A nanobody against a DUF3168 domain-containing protein

Target sequence, possibly a single domain of the protein: MKIGAAALQKALFEALKNDGELIETLGGERVYDHVPARTPFPYVTLGETMCRDWSTASEEGGEHFLNIQIWARESGRKRVLDIAAKIAMRLDEKPVEIEGHRLVNLMLTEVLARNTDGLGSYLGTMRYRAVTEPA

Starting nanobody (VHH) sequence: QVQLQESGGGLVQAGGSLRLSCAASGSIAGIKRATWYRQAPGKQREWVATMFSSGITLYASSVEGRFTLSRDNAKNTVYLQMNSLKPEDTAVYYCNLLIGGVHYWGQGTQVTVSS

Predicted complex (target, then binder):
């Protein structure tokens, strides 16, 4: 079942990593698949993707459920929400180009911000639903 | 051809409330996304709040808990309810609506919060 999950994740990674406003808000190109040791806050990670065949529901395609995580300290809730807005506006405003696939729909379905240490550290989670078709 | 009309601004004492309206006129598709920005004199325009096509709303941390977005699709109108206003909320507020793949900007409405 190769319905573009890897291509979608790569495309999302590149879209976020190359967005000037997000980079400025993060203080650098701090978008990761695998977080390096001693990575400074704040940073963004692409979480696990659940992908399933969408072909039986709406022709040939893939349905994807994915998370984007935002990690912040020092006024962490404020940082998480500001970063979430930049991510959401980037993904809504500009095309996300996927090699070999067409992005039919990309919808933000949930945003959560949770205090992780009882102090100022926060984890933001943005949940997306995407539908792709072969190009 | 599509025109936005912003209204609801004015002068209010600190702690007061205002409701901004952003109405689209013309034969248009529904509003897909609505964003409010504000710009104080001598400052860069800053993002205030956005309502996305999914219904998700996001707010800048400086206004979260005090400002609320809502919409009336029948009137093609978006509202920004602003409660517990502070002097630092003083700015010209701009509405941006995404309609039919095109971004439309309002002319701006002045909000002044006196202490």
């Amino acid at each position: 079942m190769k319905i573009g999950a890897a291509a979608l994740q790569k495309a999302l990674f590149e879209a976020l990593k190359n967005d000037g406003e997000l980079i400025e808000t993060l203080g650098g190109e701090r978008v990761y698949d695998h977080v390096p040791a001693r990575t400074p806050f704040p940073y963004v990670t692409l979480g696990e993707t659940m992908c399933r065949d969408w072909s039986t529901a709406s022709e040939e395609g893939g349905e994807h459920f994915l998370n984007i995580q935002i990690w912040a300290r020092e006024s962490g809730r404020k940082r998480v929400l500001d970063i979430a807005a930049k991510i959401a506006m980037r993904l809504d405003e500009k095309p996300v180009e996927i090699e070999g696939h067409r992005l039919v729909n990309l919808m933000l379905t949930e945003v959560l911000a949770r205090n992780t240490d009882g102090l100022g550290s926060y984890l933001g989670t943005m949940r997306y639903r995407a539908v792709t078709e072969p190009a | 051809q599509v025109q936005l009309q912003e209204s609801g601004g004015g002068l209010v004492q600190a702690g007061g409330s205002l409701r901004l309206s952003c109405a689209a006129s013309g034969s248009i598709a529904g509003i897909k996304r609505a964003t409010w920005y504000r710009q104080a004199p001598g400052k860069q325009r800053e993002w205030v709040a956005t309502m996305f096509s999914s219904g998700i709303t996001l707010y800048a941390s400086s206004v979260e808990g005090r400002f609320t977005l809502s919409r009336d699709n029948a009137k093609n109108t978006v509202y920004l309810q602003m409660n517990s206003l502070k002097p630092e909320d003083t700015a010209v507020y701009y509405c941006n609506l995404l309609i039919g793949g095109v971004h439309y900007w309002g002319q701006g409405t002045q909000v002044t919060v006196s202490s």

The site on this DUF3168 domain-containing protein is a helix and a neighboring strand. Its middle is hydrophobic, with target Ala84, Ala85, Ala88 and Met89 on the helix and Leu108 and Val111 on the strand. Target Arg77 and Lys78 make one end of the helix basic, while Asp92 and Glu93 make the other acidic. Numbering is sequential along each chain and follows no antibody scheme. All structures and binding outcomes here are computed predictions, and none has been measured experimentally.

In the starting design, binder Phe52, Ser54, Ile56 and Leu58 in CDR2 lie across the helix and strand, and binder Arg33 in CDR1 faces the acidic end. From the framework, Trp47 touches target Ala85, Ser61 meets target Lys78, and Glu64 forms a salt bridge with target Arg77. Every substitution is in the binder. Each mutant is made from and compared with the reference, the best design so far, which at first is the starting nanobody.

1. Arg33→Tyr replaces the CDR1 arginine that forms salt bridges with target Asp92 and Glu93. The mutant scores below the reference and is dropped. It has no reliable pose from which to read new contacts. In this background, the neutral ring probably fails to make up for the lost charge pairing.

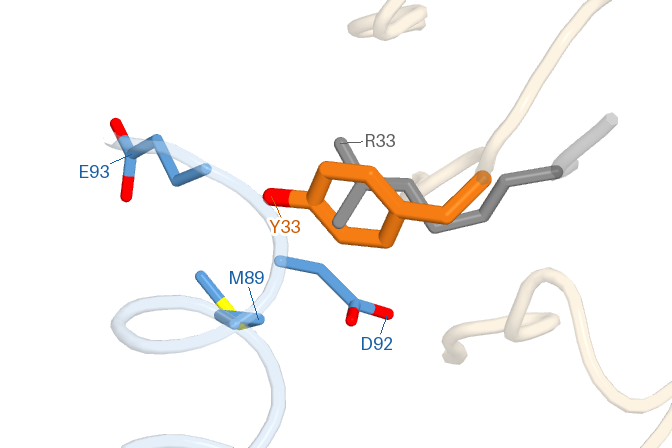
Arg33→Tyr beside target Met89, Asp92 and Glu93, with the old side chain in gray, the new one in orange and target residues in blue. The close-ups each come from a single predicted structure, whose polar contacts are dashed; a bond that most other predictions lack is treated as absent in the text.

2. Phe52→Asn puts a small amide in place of the CDR2 ring that rests against target Ala88, Asp92 and Leu108. Predicted affinity falls, and the binder cannot be placed with confidence. Phenylalanine spans helix and strand, and asparagine is likely too short and polar to cover the same surface.

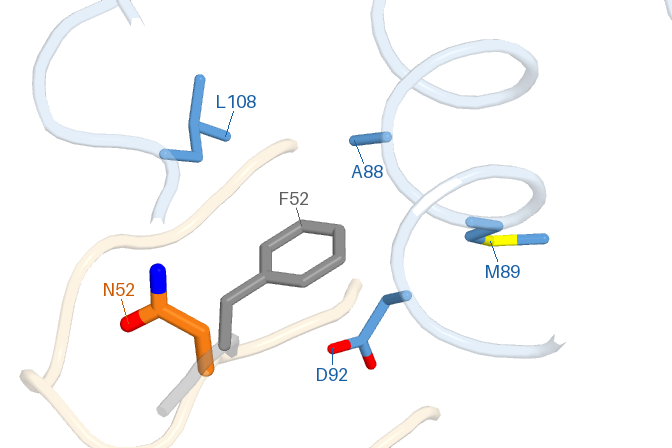
Phe52→Asn laid onto the earlier pose, with target Ala88, Met89, Asp92 and Leu108.

3. Phe52→Asp exchanges the same ring, with its contacts to target Ala88, Asp92 and Leu108, for an acid. The calculation disfavors this mutant and leaves its position uncertain. Besides giving up nonpolar packing, the substitution would put a negative charge near target Asp92, which may repel it.

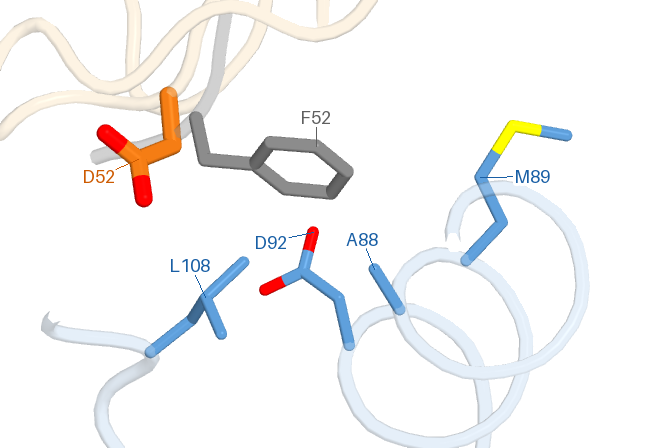
Phe52→Asp superimposed on the earlier pose, among target Ala88, Met89, Asp92 and Leu108.

4. Leu58→His alters the CDR2 leucine that touches target Ala85 on the helix and Val111 on the strand. The substitution is predicted to be damaging, and no dependable pose emerges. A plausible reason is that these nonpolar target side chains offer no hydrogen-bond partners for histidine's ring nitrogens.

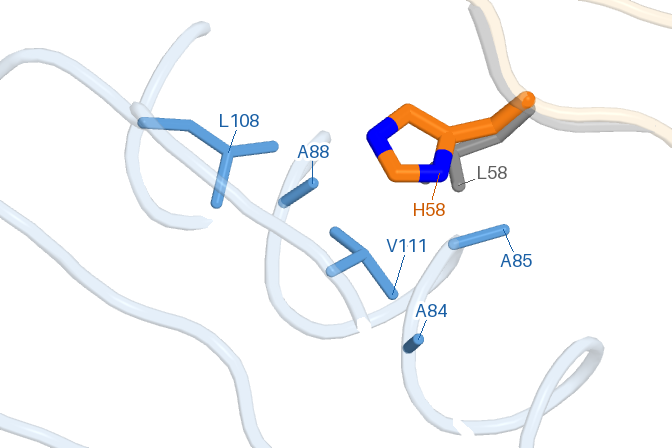
Leu58→His laid onto the earlier pose, near target Ala84, Ala85, Ala88, Leu108 and Val111.

5. Arg33→Leu and Phe52→Leu are made together. The old arginine pairs with target Asp92 and Glu93, and the old phenylalanine contacts target Ala88, Asp92 and Leu108. The mutant is inferior by the score, and its contacts are unresolved. Hydrophobic character alone seems insufficient to replace both the charge and the ring, though the cost cannot be divided between them.

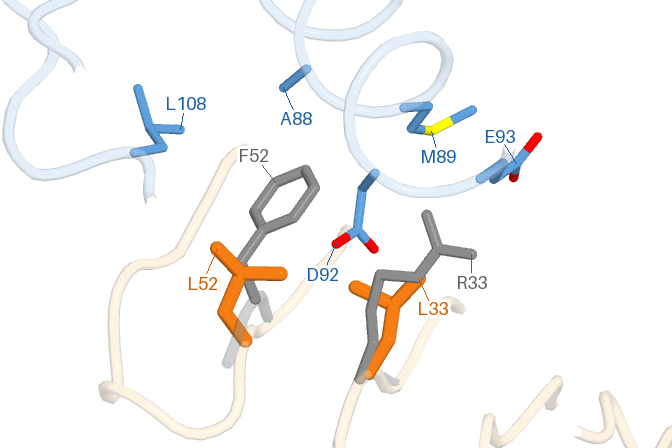
Arg33→Leu and Phe52→Leu on the earlier pose, with target Ala88, Met89, Asp92, Glu93 and Leu108.

6. Phe52→Ile and Leu58→His change two CDR2 residues, the first lying against target Ala88, Asp92 and Leu108 and the second against target Ala85 and Val111. The pair scores below the reference, which remains the starting design. No trustworthy pose is available. His58 is already disfavored alone and may account for the loss, so this says little about isoleucine at position 52.

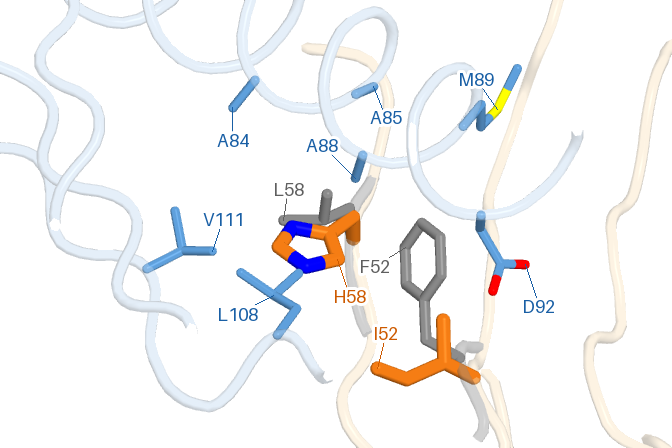
Phe52→Ile and Leu58→His on the earlier pose, with target residues including Ala85, Ala88, Leu108 and Val111.

7. Arg33→Tyr is combined with Leu98→Tyr in CDR3. The arginine bridges to target Asp92 and Glu93, whereas the leucine only grazes target Asp92. Predicted affinity rises sharply, and this mutant becomes the reference. Binder Tyr33 lies against target Met89, Asp92 and Glu93 and hydrogen-bonds to the last of these. Binder Tyr98 packs against target Glu93 and hydrogen-bonds to its backbone. Farther along the helix, binder Trp47 gains target Leu81 and Asp82, and binder Leu58 gains target Ala84. Only Tyr98 separates this design from mutant 1, so it makes the difference when Tyr33 is present, although its effect alone is untested. Its longer reach may anchor the end of the helix and let the whole binding face settle closer.

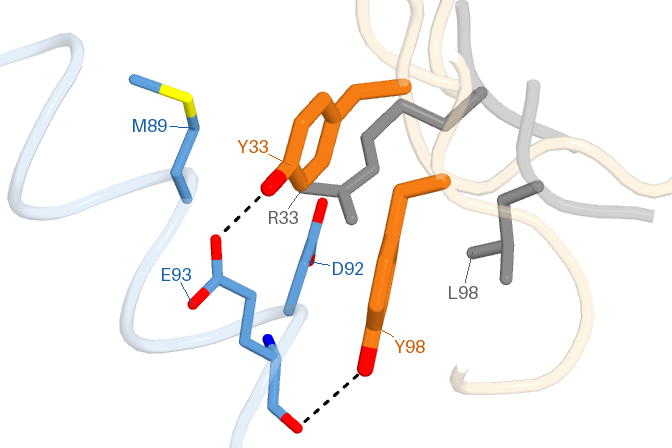
Arg33→Tyr and Leu98→Tyr beside target Met89, Asp92 and Glu93.

8. Lys32→Tyr and Tyr33→Asn shift the aromatic ring one place along CDR1. The lysine hardly reaches target Asp92, while the old tyrosine covers target Met89, Asp92 and Glu93. The calculation disfavors the pair. Binder Tyr32 touches and hydrogen-bonds to target Asp92, binder Asn33 bonds to both target acids, and binder Ser53 gains a bond to target Asp92. However, the packing at position 33 disappears, as does the contact of binder Ser54 with target Met107. The added hydrogen bonds, which must compete with water, are apparently worth less than the lost packing.

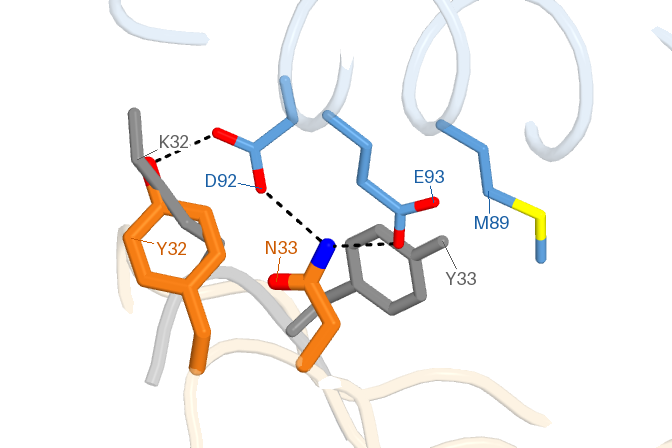
Lys32→Tyr and Tyr33→Asn with target Met89, Asp92 and Glu93.

9. Lys32→Arg keeps the positive charge on a CDR1 residue that only brushes target Asp92. The mutant scores far below the reference and has no well-defined placement. The lysine's marginal contact does not explain so large a loss from a conservative substitution.

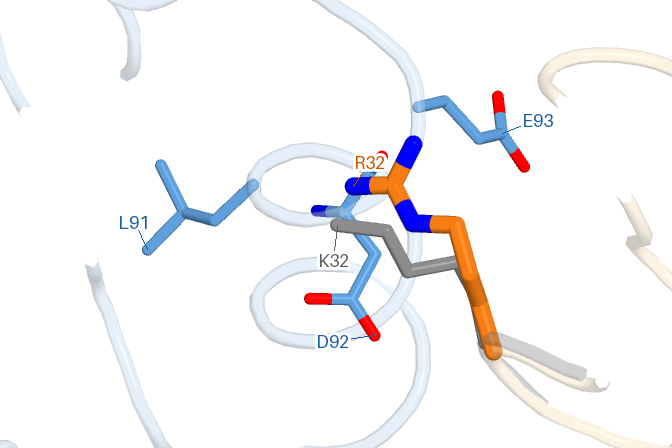
Lys32→Arg laid onto the earlier pose, near target Leu91, Asp92 and Glu93.

10. His103→Asn shortens a CDR3 residue that makes only glancing contact with target Glu93. This is predicted to be severely damaging, and the pose becomes uncertain. The histidine may support the shape of the loop or its approach to the helix, but the contacts do not establish a cause.

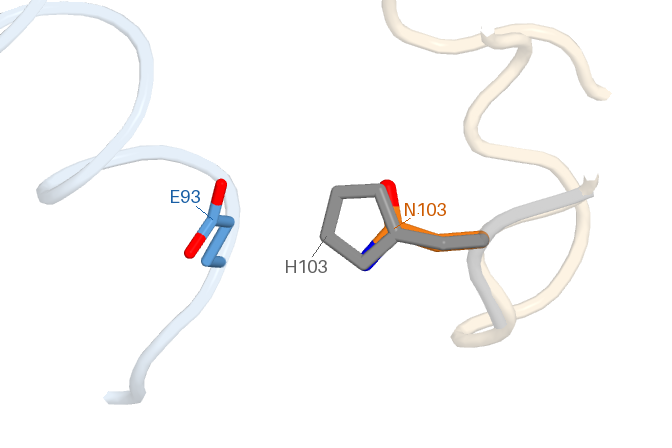
His103→Asn superimposed on the earlier pose, beside target Glu93.

11. Tyr33→Arg restores the original CDR1 residue, and Ser54→Asp adds an acid to CDR2. The tyrosine lies on target Met89, Asp92 and Glu93, while the serine touches target Met107 and hydrogen-bonds to the backbone of target Leu108. Predicted affinity falls steeply, with no reliable new contacts. Losing the ring may hurt, and so may losing the serine hydroxyl, since aspartate cannot normally donate a side-chain hydrogen bond. The two effects are not separated.

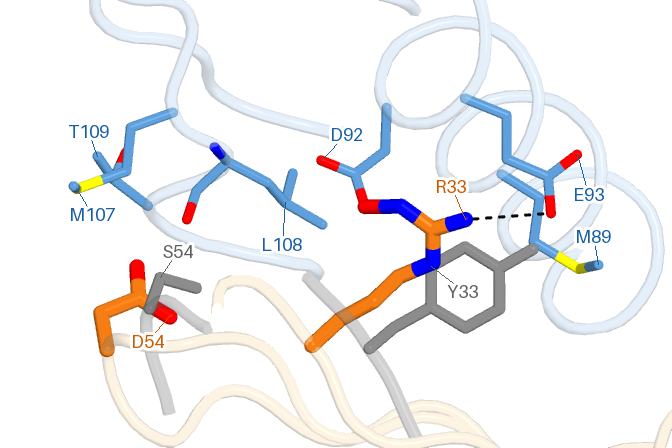
Tyr33→Arg and Ser54→Asp with target Met89, Asp92, Glu93, Met107, Leu108 and Thr109.

12. Tyr33→Lys puts a flexible, positively charged chain where the ring meets target Met89, Asp92 and Glu93. By the score, the mutant is greatly inferior. The binder adopts a different pose, in which its Lys33 hydrogen-bonds to the backbone of target Leu108 instead of pairing with the acids. This suggests that complementary charge cannot replace the ring in holding the reference arrangement.

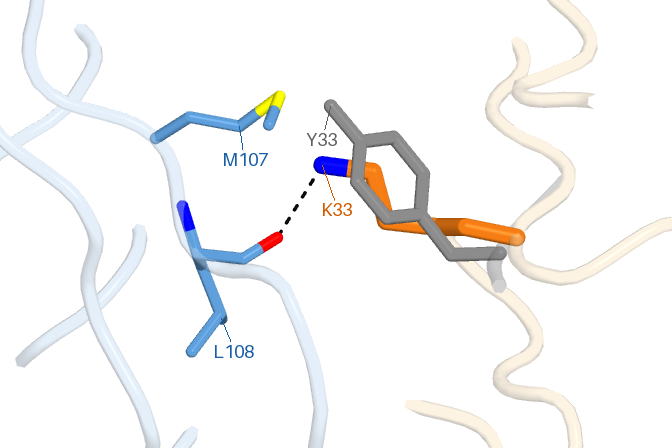
Tyr33→Lys with the old binder laid onto the new pose, beside target Met107 and Leu108.

13. Phe52→Tyr and Leu58→Arg add a hydroxyl and a charge to CDR2. In the reference, the phenylalanine contacts target Ala88, Met89 and Leu108, and the leucine contacts target Ala84, Ala85 and Val111. The calculation strongly disfavors the mutant and finds no convincing pose. Burying polar groups against this nonpolar patch is probably costly, though either substitution could be responsible.

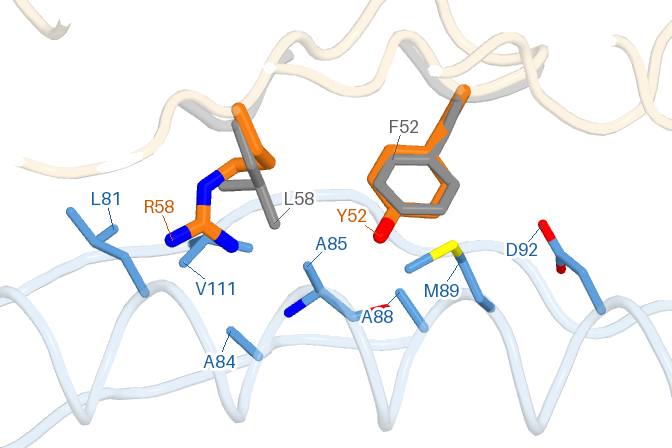
Phe52→Tyr and Leu58→Arg on the earlier pose, with target residues including Ala84, Ala85, Ala88, Met89 and Val111.

14. Ile56→Val trims one carbon from the CDR2 side chain resting on target Leu108 and Thr109. The substitution is predicted to be advantageous and is carried into a new reference. Valine touches the same two residues, so the contacts do not explain the gain. The smaller branched side chain may simply fit more easily against the strand.

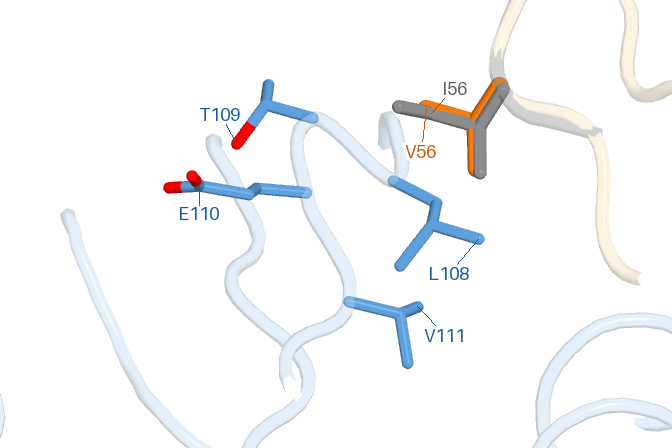
Ile56→Val beside target Leu108, Thr109, Glu110 and Val111.

15. Tyr33→Trp enlarges the CDR1 ring that covers target Met89, Asp92 and Glu93 and hydrogen-bonds to the glutamate. The mutant scores far below the reference, and its binding geometry is uncertain. Being aromatic is evidently not enough here, perhaps because the indole is too bulky for the space beside the helix.

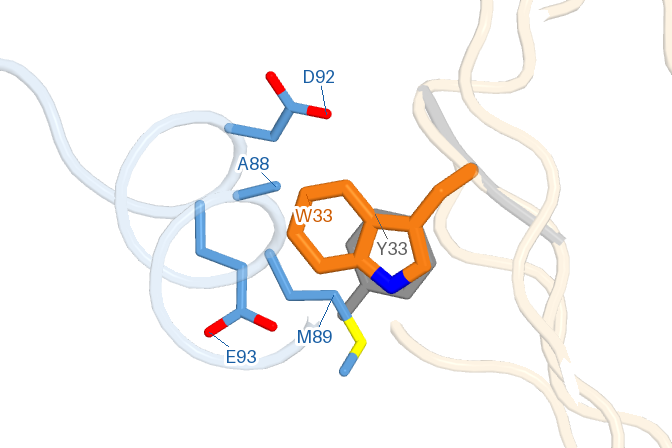
Tyr33→Trp laid onto the earlier pose, with target Ala88, Met89, Asp92 and Glu93.

16. Tyr33→Arg and Ile99→Arg introduce two positive charges. The tyrosine contacts target Met89, Asp92 and Glu93, while the CDR3 isoleucine has no consistent target partner. Predicted affinity falls by a wide margin. Binder Arg33 touches target Met89 and forms a salt bridge with target Glu93 but misses target Asp92, and binder Phe52 loses target Met89. Binder Arg99 finds no lasting contact. The salt bridge seems a poor exchange for the ring's packing, although an indirect effect of Arg99 cannot be excluded.

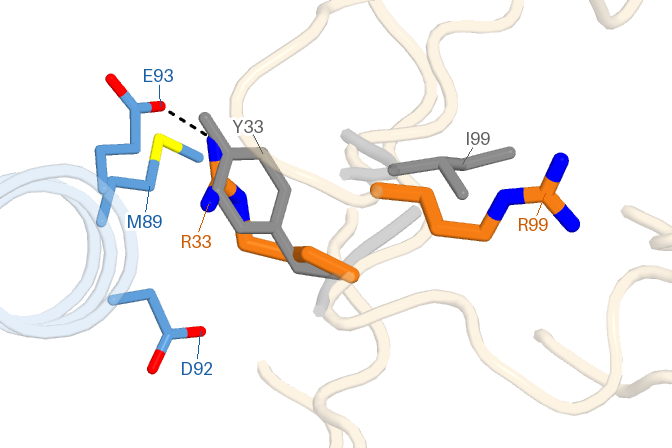
Tyr33→Arg and Ile99→Arg with target Met89, Asp92 and Glu93.

17. Ile31→Ala and Tyr33→Phe in CDR1 accompany Ser53→Ala and Thr57→Ile in CDR2. Of the old residues, only the tyrosine consistently touches the target, lying on its Met89, Asp92 and Glu93 and hydrogen-bonding to the last. The mutant is superior by the score, and all four substitutions enter the reference. Binder Phe33 keeps the packing without the hydrogen bond, the other three new residues make no regular contact, and binder Lys32 now rests against target Asp92. The hydroxyl appears dispensable in this setting. The other changes may adjust the loops, but no single substitution can be credited.

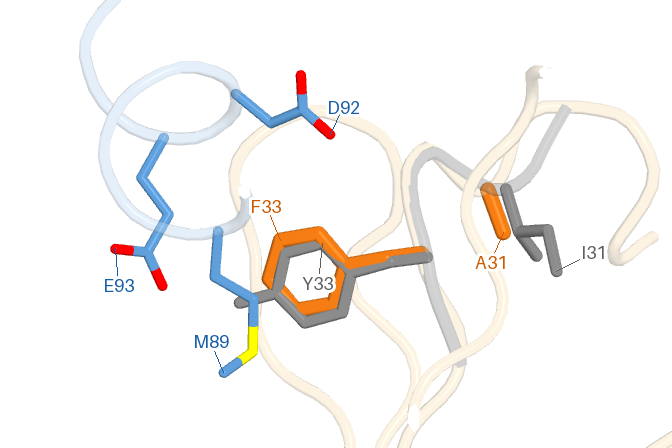
Tyr33→Phe and Ile31→Ala with target Met89, Asp92 and Glu93.

18. Tyr59→Phe removes the hydroxyl from a CDR2 residue at the fringe of the interface, just within reach of target Leu81. The substitution is predicted to be tolerated, scoring about level with the reference, and is not adopted. Phenylalanine makes the same faint contact, which suggests that the hydroxyl contributes little.

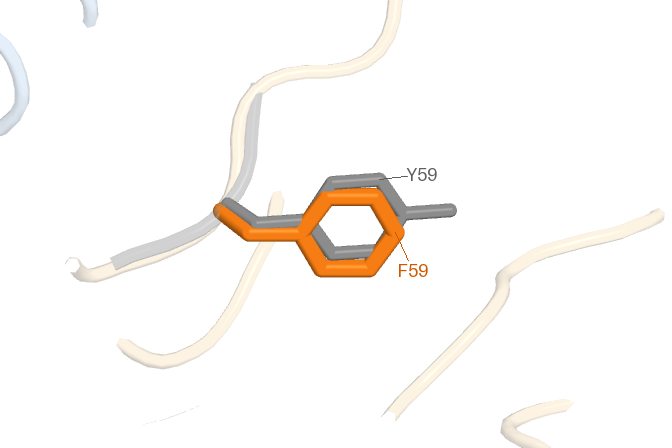
Tyr59→Phe, with no target residue near enough to be drawn.

The best design overall is mutant 17: QVQLQESGGGLVQAGGSLRLSCAASGSIAGAKFATWYRQAPGKQREWVATMFASGVILYASSVEGRFTLSRDNAKNTVYLQMNSLKPEDTAVYYCNLYIGGVHYWGQGTQVTVSS

It carries Ile31→Ala, Arg33→Phe, Ser53→Ala, Ile56→Val, Thr57→Ile and Leu98→Tyr. It scores far above the starting nanobody, and its interface is predicted with confidence.

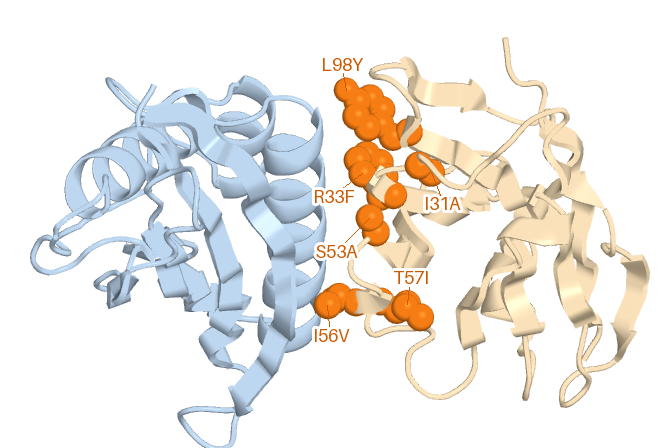
The whole final complex, with the target in pale blue, the binder in pale orange and the side chains that differ from the start as orange spheres.

Against this target, the predictions favor nonpolar cover over the middle of the site. Binder Phe52 lies on target Ala88, Met89 and Leu108, and binder Leu58 on target Ala84, Ala85 and Val111, while binder Thr50 adds a contact with target Met89. Along the strand, valine is preferred to isoleucine at binder position 56, and binder Ser54 supplies a hydrogen bond to the backbone of target Leu108. The framework continues along the helix, with Trp47 on target Leu81, Asp82 and Ala85, Ser61 on target Lys78 and Glu64 paired with target Arg77, though no mutant tests these three positions.

At the acidic end, the predictions favor aromatic packing over added positive charge, provided the rings come as a pair. That means tyrosine at binder position 98, against target Glu93, together with phenylalanine or tyrosine at binder position 33. Binder Lys32 and His103 are best retained, since one modest substitution at either brings a large predicted loss. In the final design, the lysine touches target Asp92 and the histidine hydrogen-bonds to target Glu93.

The calculation disfavors small polar or acidic residues at binder position 52, histidine at 58, and the combination of Tyr52 with Arg58. Once binder Tyr98 is present, it also disfavors lysine or tryptophan at 33 and both mutants that return arginine there. Neighboring substitutions are best judged together, because Arg33→Tyr lowers predicted affinity alone yet is part of a large gain alongside Leu98→Tyr.